Substitutions in a nanobody directed at a bacterial TPM domain

The nanobody covers a surface of the target made of helices and an adjoining loop, where aromatic and aliphatic side chains lie among charged ones. The target is a TPM domain-containing protein from a candidate bacterial phylum. All structures and binding outcomes here are computed from modeled complexes, and none is measured.

Target sequence: MKVTPENILTEQEKIMLQAGINTAESRTTGRIRVHIEKKAGRDPFERARAVFETYSLNNSTDKNCVLLYISTADRKFVVFADDGINGKVPEGFWKHVSDSVTGKLKEGQFSIGLTAAVNLTGSMLADFFPAISINEAAQ

Starting nanobody: QVQLVESGGGLVQAGGSLRLSCAASGSIRPIRIRGWYRQAPGKQRELVAAIFSDGTTEYADSVKGRFTLSRDNAKNTVYLQMNSLKPEDTAVYYCNVNGRPRYWGQGTQVTVSS

Predicted structure:
């Protein structure tokens, strides 16, 4: 069976992914969006940027939204982070996230890899943009 | 203003061990050393080990089980214990702190001979 945006995750896997996103977002004022489509065209990064803007993710007050972008036919994974994040996160961190997802996709374990990426992104966002109710943040 | 000093590198035979240290000085609190990255010649800088404020730890797949991150809060120092070293671990190792994700000092060289 050819991998498509519609079949890359089962219904149960979509539910678990959304639960992971909700958990990650509960620890931060930032947001995480996952977008899966068939083809990115010539430049996956530029496609991810366009998708980011189409969903108005660039409209957050703190510029702290992240898009996890996947093109299934191209087998590409892109992390697109807003300006509030870009100056704070080491470039090697996003490369690690990207390599982990790509590796799991090659092993037929896409749901595991994508869920791990959401959790790592959430941990990073919690460090730089913690939820307001945290008392004595970071100590 | 924060000063980072990486140390503990050197030449070691494959199978050997090294312990890297990262000490931070300047502003005392809440400076948090977040982990270690490395860069081999001609390669991109990559994550080696990280710890987040929520207690989550992450290691690169290539070092998992061999490297251990630890912290001494009294000395404001983070360590990377590197066991079972391989030639492919040869790189300059850099530590990273909260709030300065793109700052890279001189690092400490690790060279693993076969």
């Amino acid at each position: 069976m050819k991998v498509t945006p519609e079949n890359i995750l089962t219904e149960q896997e979509k539910i678990m992914l959304q639960a992971g996103i909700n958990t990650a977002e509960s620890r931060t004022t930032g947001r995480i969006r996952v977008h899966i489509e068939k083809k990115a065209g010539r430049d996956p990064f530029e496609r991810a940027r366009a998708v980011f803007e189409t969903y108005s993710l660039n409209n957050s007050t703190d510029k702290n939204c992240v898009l996890l972008y996947i093109s299934t036919a191209d087998r590409k994974f892109v992390v697109f982070a807003d300006d509030g994040i870009n100056g704070k996160v080491p470039e090697g961190f996003w490369k690690h996230v990207s390599d982990s997802v790509t590796g799991k996709l090659k092993e037929g374990q896409f749901s595991i890899g994508l869920t791990a990426a959401v959790n790592l992104t959430g941990s990073m966002l919690a460090d730089f943009f913690p939820a307001i109710s945290i008392n004595e943040a970071a100590q | 203003q924060v000063q980072l000093v990486e140390s503990g590198g050197g030449l070691v035979q494959a199978g050997g061990s090294l312990r890297l240290s990262c000490a931070a000085s300047g502003s005392i609190r809440p400076i948090r050393i977040r982990g270690w990255y490395r860069q081999a010649p001609g390669k991109q800088r990559e994550l080696v080990a990280a710890i987040f404020s929520d207690g989550t730890t992450e290691y690169a797949d290539s070092v998992k089980g061999r490297f251990t991150l630890s912290r001494d809060n009294a000395k404001n120092t983070v360590y990377l214990q590197m066991n079972s070293l391989k030639p492919e671990d040869t790189a300059v190792y850099y530590c990273n702190v909260n709030g300065r994700p793109r700052y890279w000092g001189q690092g400490t060289q690790v060279t693993v001979s076969s």

Numbering runs sequentially along each chain, without an antibody scheme. Each trial alters the parent sequence, meaning the best design so far.

When Arg32 to Lys in CDR1 and Asp54 to Leu and Glu58 to Leu in CDR2 are applied together, predicted binding strengthens. Leu58 gives up a hydrogen bond to the target's His96 but keeps His96 and Leu120 and adds Phe93, a plausible nonpolar match. Lys32 reaches the target's Asp127, while Leu54 forfeits a salt bridge to its Arg27. The pose shifts, bringing the binder's Ile33 against Pro90, Asp127 and Phe128. No substitution can take sole credit, and all three enter the parent sequence.

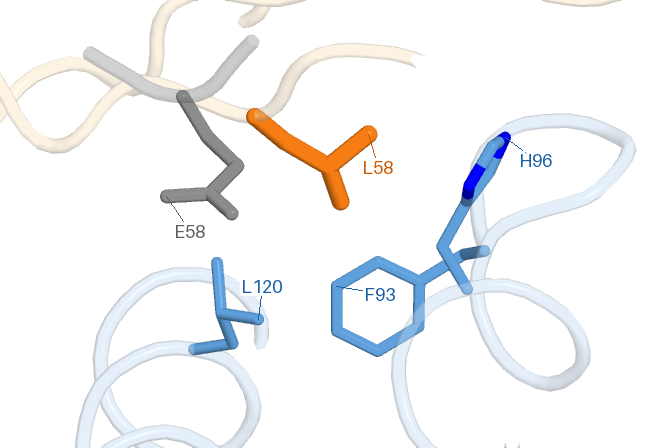
Glu58 to Leu beside Phe93, His96 and Leu120, with the old side chain gray, the new one orange and target residues blue. These views use one predicted model apiece and draw its polar contacts as dashes; the text counts only contacts that most of the models share.

The predicted verdict on Leu58 to Ile is worsened binding. Isoleucine retains the target's His96 and Leu120 but loses Phe93, perhaps because it branches closer to the backbone. The binder's Arg45 also loses its salt bridge to the target's Glu91.

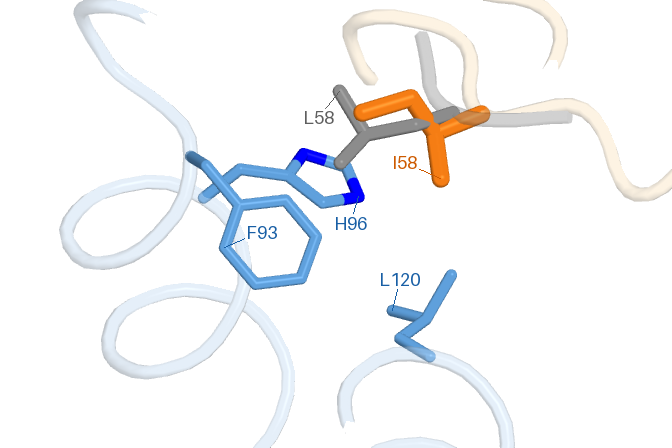
Leu58 to Ile beside the target's Phe93, His96 and Leu120.

Introduced together, Ile33 to Val, Leu58 to Val and Asn98 to Ile are expected to impair binding. Both valines reach less of the target, Val33 keeping only Asp127 and Val58 only His96, while Ile98 in CDR3 meets Pro90 as asparagine does. Framework contacts with the target's Glu91 disappear too. Reduced packing is a likely cause, though the blame cannot be apportioned.

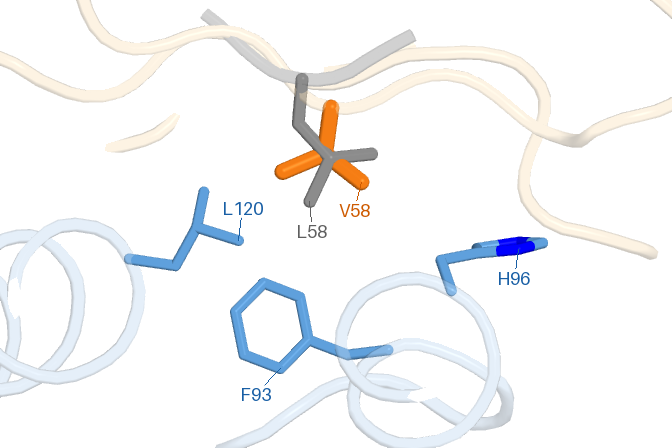
Leu58 to Val beside the target's Phe93, His96 and Leu120.

After Leu58 to Phe, modeled binding moves sharply downward. No reliable complex emerges, so the new contacts are unknown. A rigid ring may not fit where leucine lies against the target's Phe93, His96 and Leu120.

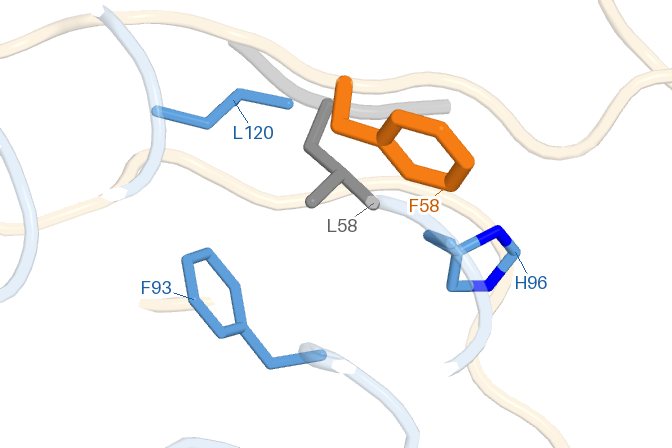
Leu58 to Phe, overlaid on the parent pose, with the target's Phe93, His96 and Leu120.

With Tyr59 to Ile in CDR2, binding should strengthen greatly. The tyrosine only grazes the target's His96 and the isoleucine has no lasting target contact, so the effect is presumably indirect. Elsewhere, the binder's Gly99 gains a backbone hydrogen bond with the target's Glu91, and Asn98 withdraws from Pro90. Ile59 joins the parent sequence.

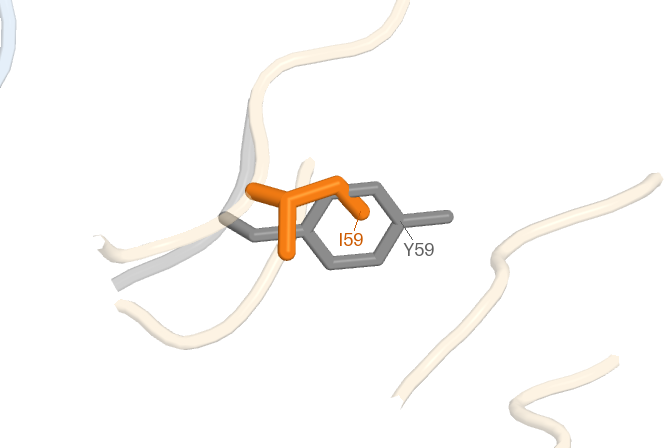
Tyr59 to Ile, with no target residue near enough to draw.

For Asn98 to Ile alone, the computed verdict is worsened binding. A glancing contact with the target's Phe128 gives way to packing on Pro90, and neighboring Gly99 loses its hydrogen bond. Added nonpolar contact apparently need not be a net gain.

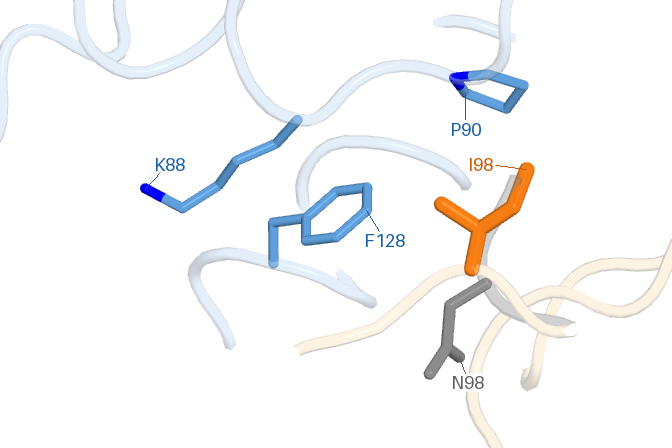
Asn98 to Ile near the target's Lys88, Pro90 and Phe128.

When introduced into CDR2, Thr56 to Asp is predicted to impair binding severely. Both residues rest against the target's Ser123 and hydrogen-bond to it, so the local contacts do not explain the loss. The Gly99 bond lapses, and partly burying a carboxylate without a positive partner may be costly.

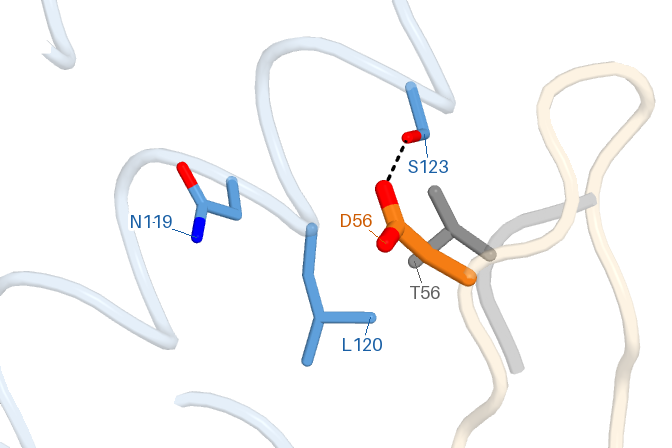
Thr56 to Asp near the target's Asn119, Leu120 and Ser123.

Per the model, Gly99 to Arg sends binding steeply downward. Arginine lies against the target's Gly87 instead of bonding to the Glu91 backbone, and the binder's Arg100 leaves Lys88. CDR3 may need glycine's small size or flexibility to settle against this target loop.

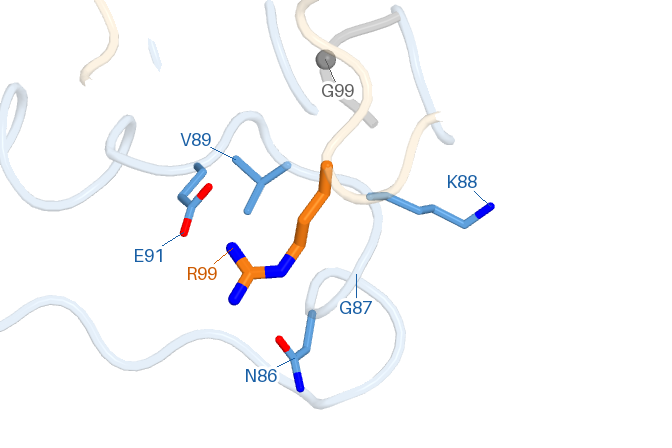
Gly99 to Arg, with the old binder overlaid on the new pose, near the target's Gly87, Lys88 and Glu91.

When Phe52 to Leu is applied in CDR2, binding is expected to weaken drastically. Phenylalanine spans the target's Phe93, Ser123 and Met124, whereas the variant finds no dependable pose. Leucine probably cannot replace the ring's broad, flat face.

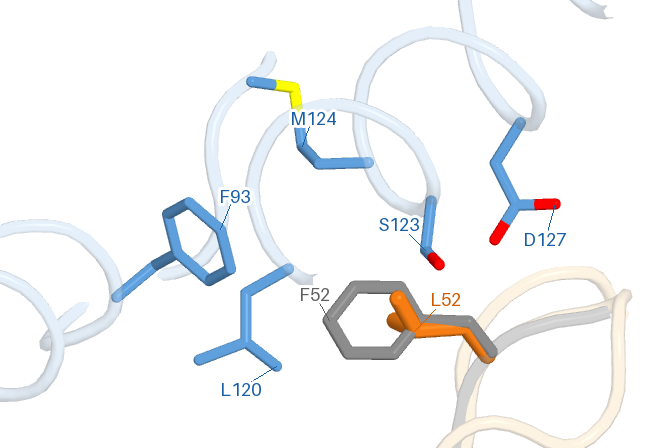
Phe52 to Leu, overlaid on the parent pose, with the target's Phe93, Ser123 and Met124.

The verdict on Leu54 to His is roughly steady predicted binding. Leucine merely brushes the target's Arg27, Ser123 and Ala126, while histidine packs and hydrogen-bonds with Ser123. The new bond may only repay the cost of displacing water, and the parent sequence stands.

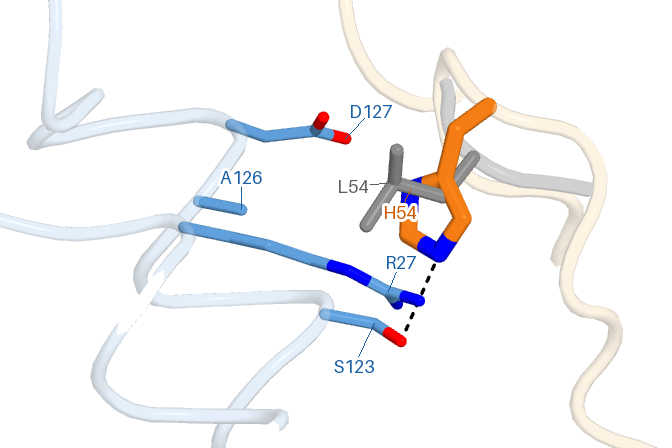
Leu54 to His near the target's Arg27, Ser123, Ala126 and Asp127.

Placed at the same site, Leu54 to Glu has little effect on predicted binding. Glutamate forms a salt bridge with the target's Arg27 and a hydrogen bond with Ser123, while the Gly99 bond is lost. The position seems to accept quite different chemistries, and leucine stays.

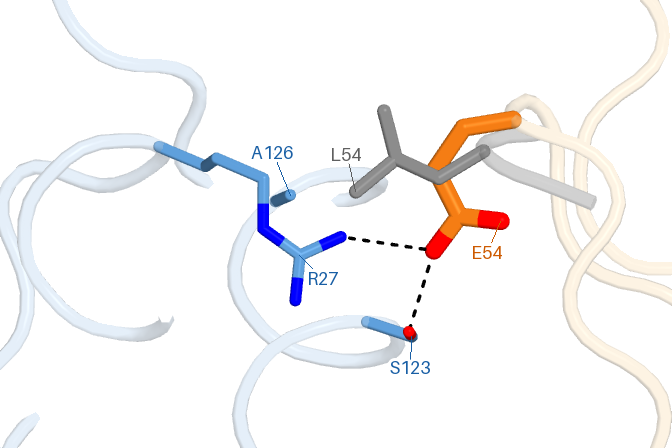
Leu54 to Glu near the target's Arg27, Ser123 and Ala126.

After Leu54 to Phe, Leu58 to Gly and Gly99 to Tyr, modeled binding moves far downward, with no credible complex. Glycine removes the side chain that meets the target's Phe93, His96 and Leu120, and tyrosine may crowd CDR3, but the three effects cannot be separated.

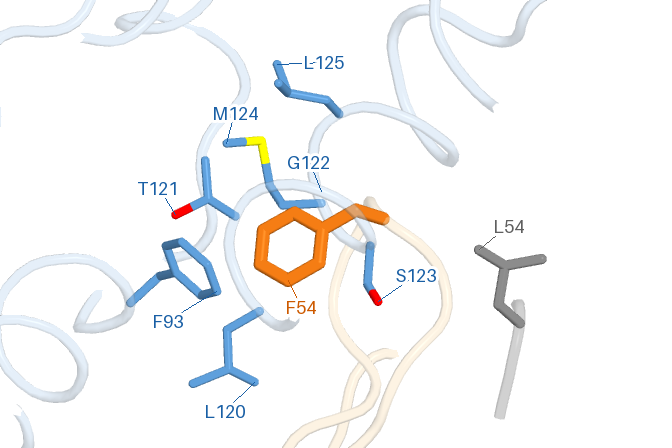
Leu54 to Phe, overlaid on the parent pose, near the target's Leu120, Ser123 and Met124.

With Phe52 to Met, binding should weaken markedly. Methionine still reaches the target's Phe93, Ser123 and Met124, while CDR3 trades the Gly99 bond for other loop contacts. Taken with the leucine variant, this suggests that aromatic shape matters beyond simply touching the same partners.

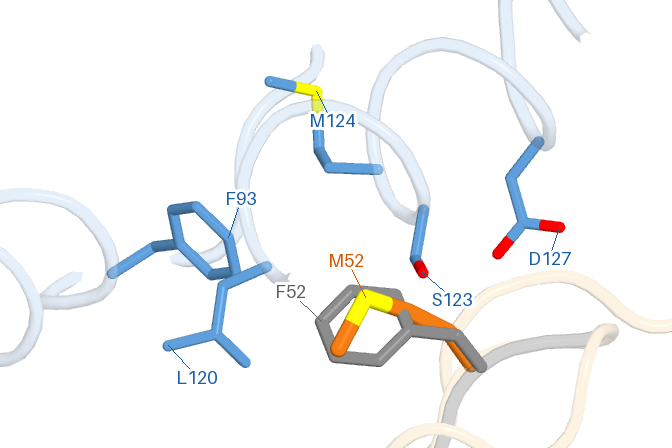
Phe52 to Met beside the target's Phe93, Ser123 and Met124.

For Arg29 to His in CDR1, the computed verdict is improved binding. Neither residue keeps contact with the target, so the cause is unclear. The binder's Asn98 returns to Pro90, its Arg102 bonds to the Val89 backbone, and the Gly99 bond goes. The same exchange accompanies Thr56 to Asp, so it is a poor guide to outcome. His29 enters the parent sequence.

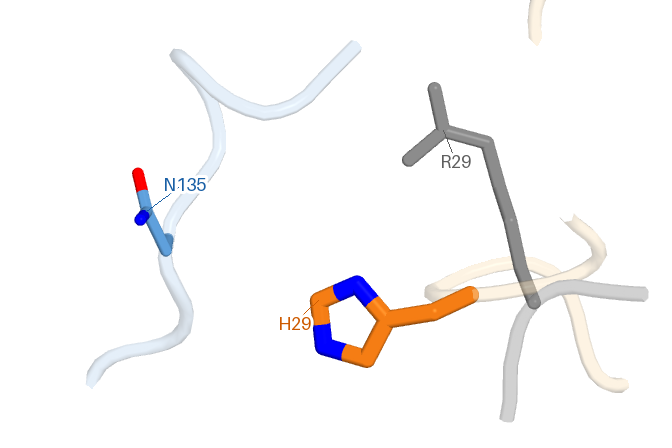
Arg29 to His near the target's Asn135.

Introduced together, Lys32 to Tyr, Ile33 to Tyr and Leu54 to Asp are predicted to impair binding greatly. Tyr32 leans on the target's Asp127, Tyr33 keeps Pro90 and Phe128 but leaves Asp127, and Asp54 bonds to Arg27 and Ser123. The pose shifts, possibly to accommodate the adjacent rings, although no substitution is isolated.

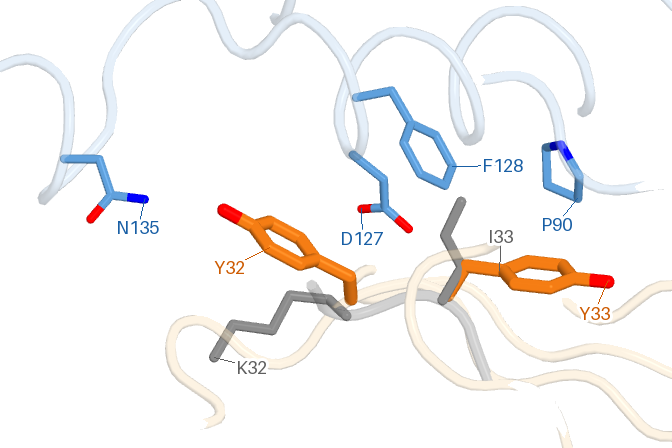
Ile33 to Tyr and Lys32 to Tyr near the target's Pro90, Asp127 and Phe128.

Per the model, Leu58 to Lys drives binding sharply downward, and the variant has no trustworthy pose. A charged amine is probably a poor replacement for leucine's nonpolar tip against the target's Phe93 and His96.

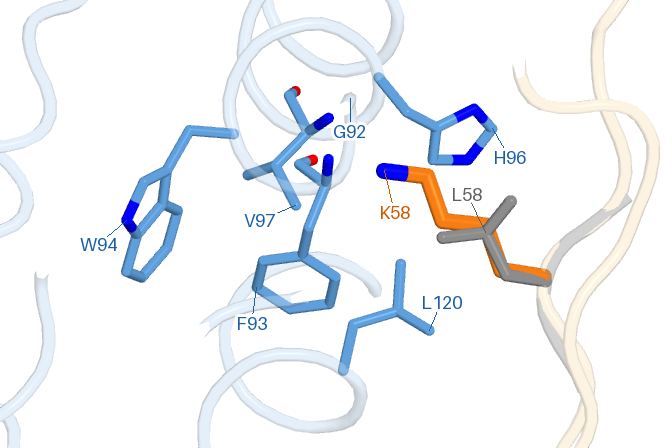
Leu58 to Lys, overlaid on the parent pose, with the target's Phe93, His96 and Leu120.

When Phe52 to Tyr, Thr57 to Asp and Leu58 to Tyr are applied, expected binding weakens severely, again without a reliable complex. They add a hydroxyl at a packed ring, a charge near the target's Leu120, and a ring where phenylalanine is already disfavored. The last might suffice, leaving the other two unresolved.

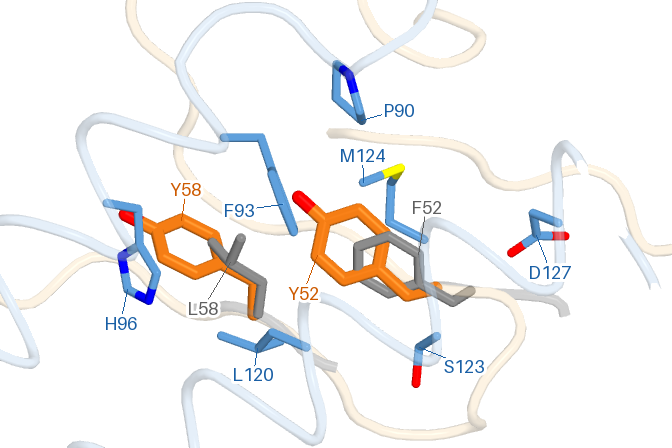
Phe52 to Tyr and Leu58 to Tyr, overlaid on the parent pose, with the target's Phe93, His96, Leu120 and Met124.

The predicted verdict on Ile33 to Phe, Ser53 to Lys and Arg100 to Leu is much worsened binding. Phe33 keeps the target's Pro90 but loses Asp127 and Phe128. Lys53 retains the backbone hydrogen bond to Asp127 but not serine's side-chain bond, despite its complementary charge. Leu100 drops arginine's faint contact with Gly87 and Lys88. Any of these may contribute.

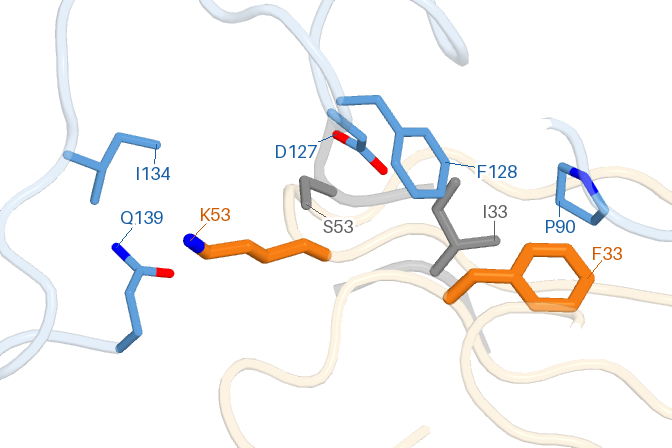
Ile33 to Phe and Ser53 to Lys near the target's Pro90, Asp127 and Phe128.

The best design carries Arg29 to His, Arg32 to Lys, Asp54 to Leu, Glu58 to Leu and Tyr59 to Ile. It is predicted to bind far better than the starting nanobody, with a confidently modeled interface.

Final nanobody: QVQLVESGGGLVQAGGSLRLSCAASGSIHPIKIRGWYRQAPGKQRELVAAIFSLGTTLIADSVKGRFTLSRDNAKNTVYLQMNSLKPEDTAVYYCNVNGRPRYWGQGTQVTVSS

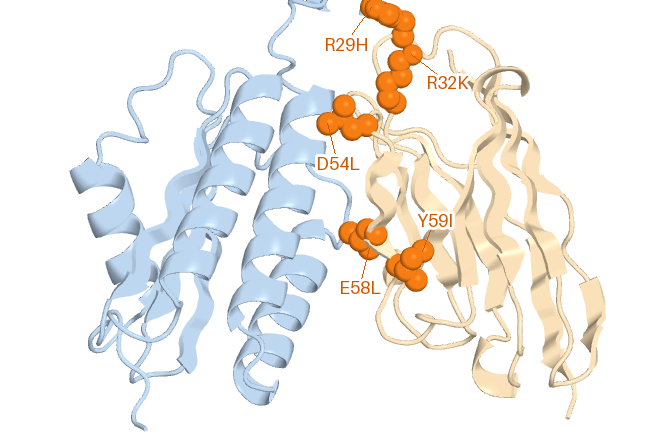
The final complex, with the target pale blue, the binder pale orange and side chains that differ from the start as orange spheres.

The predictions favor closely fitted nonpolar side chains on this target: phenylalanine at binder position 52 against Phe93, Ser123 and Met124, leucine at 58 against Phe93 and His96, and, on evidence from combined trials only, isoleucine at 33 against Pro90, Asp127 and Phe128. Around them, the binder's Ser53 and Thr56 hydrogen-bond to Asp127 and Ser123, while its Tyr37, Arg45, Asn98 and Arg102 hold the target loop from Val89 to Glu91. Position 54 accepts leucine, histidine or glutamate, and Ile59 and His29 are favored without steady target contact. The predictions disfavor leucine or methionine at 52, rings, lysine or beta-branching at 58, aspartate at 56, isoleucine at 98 and arginine in place of Gly99.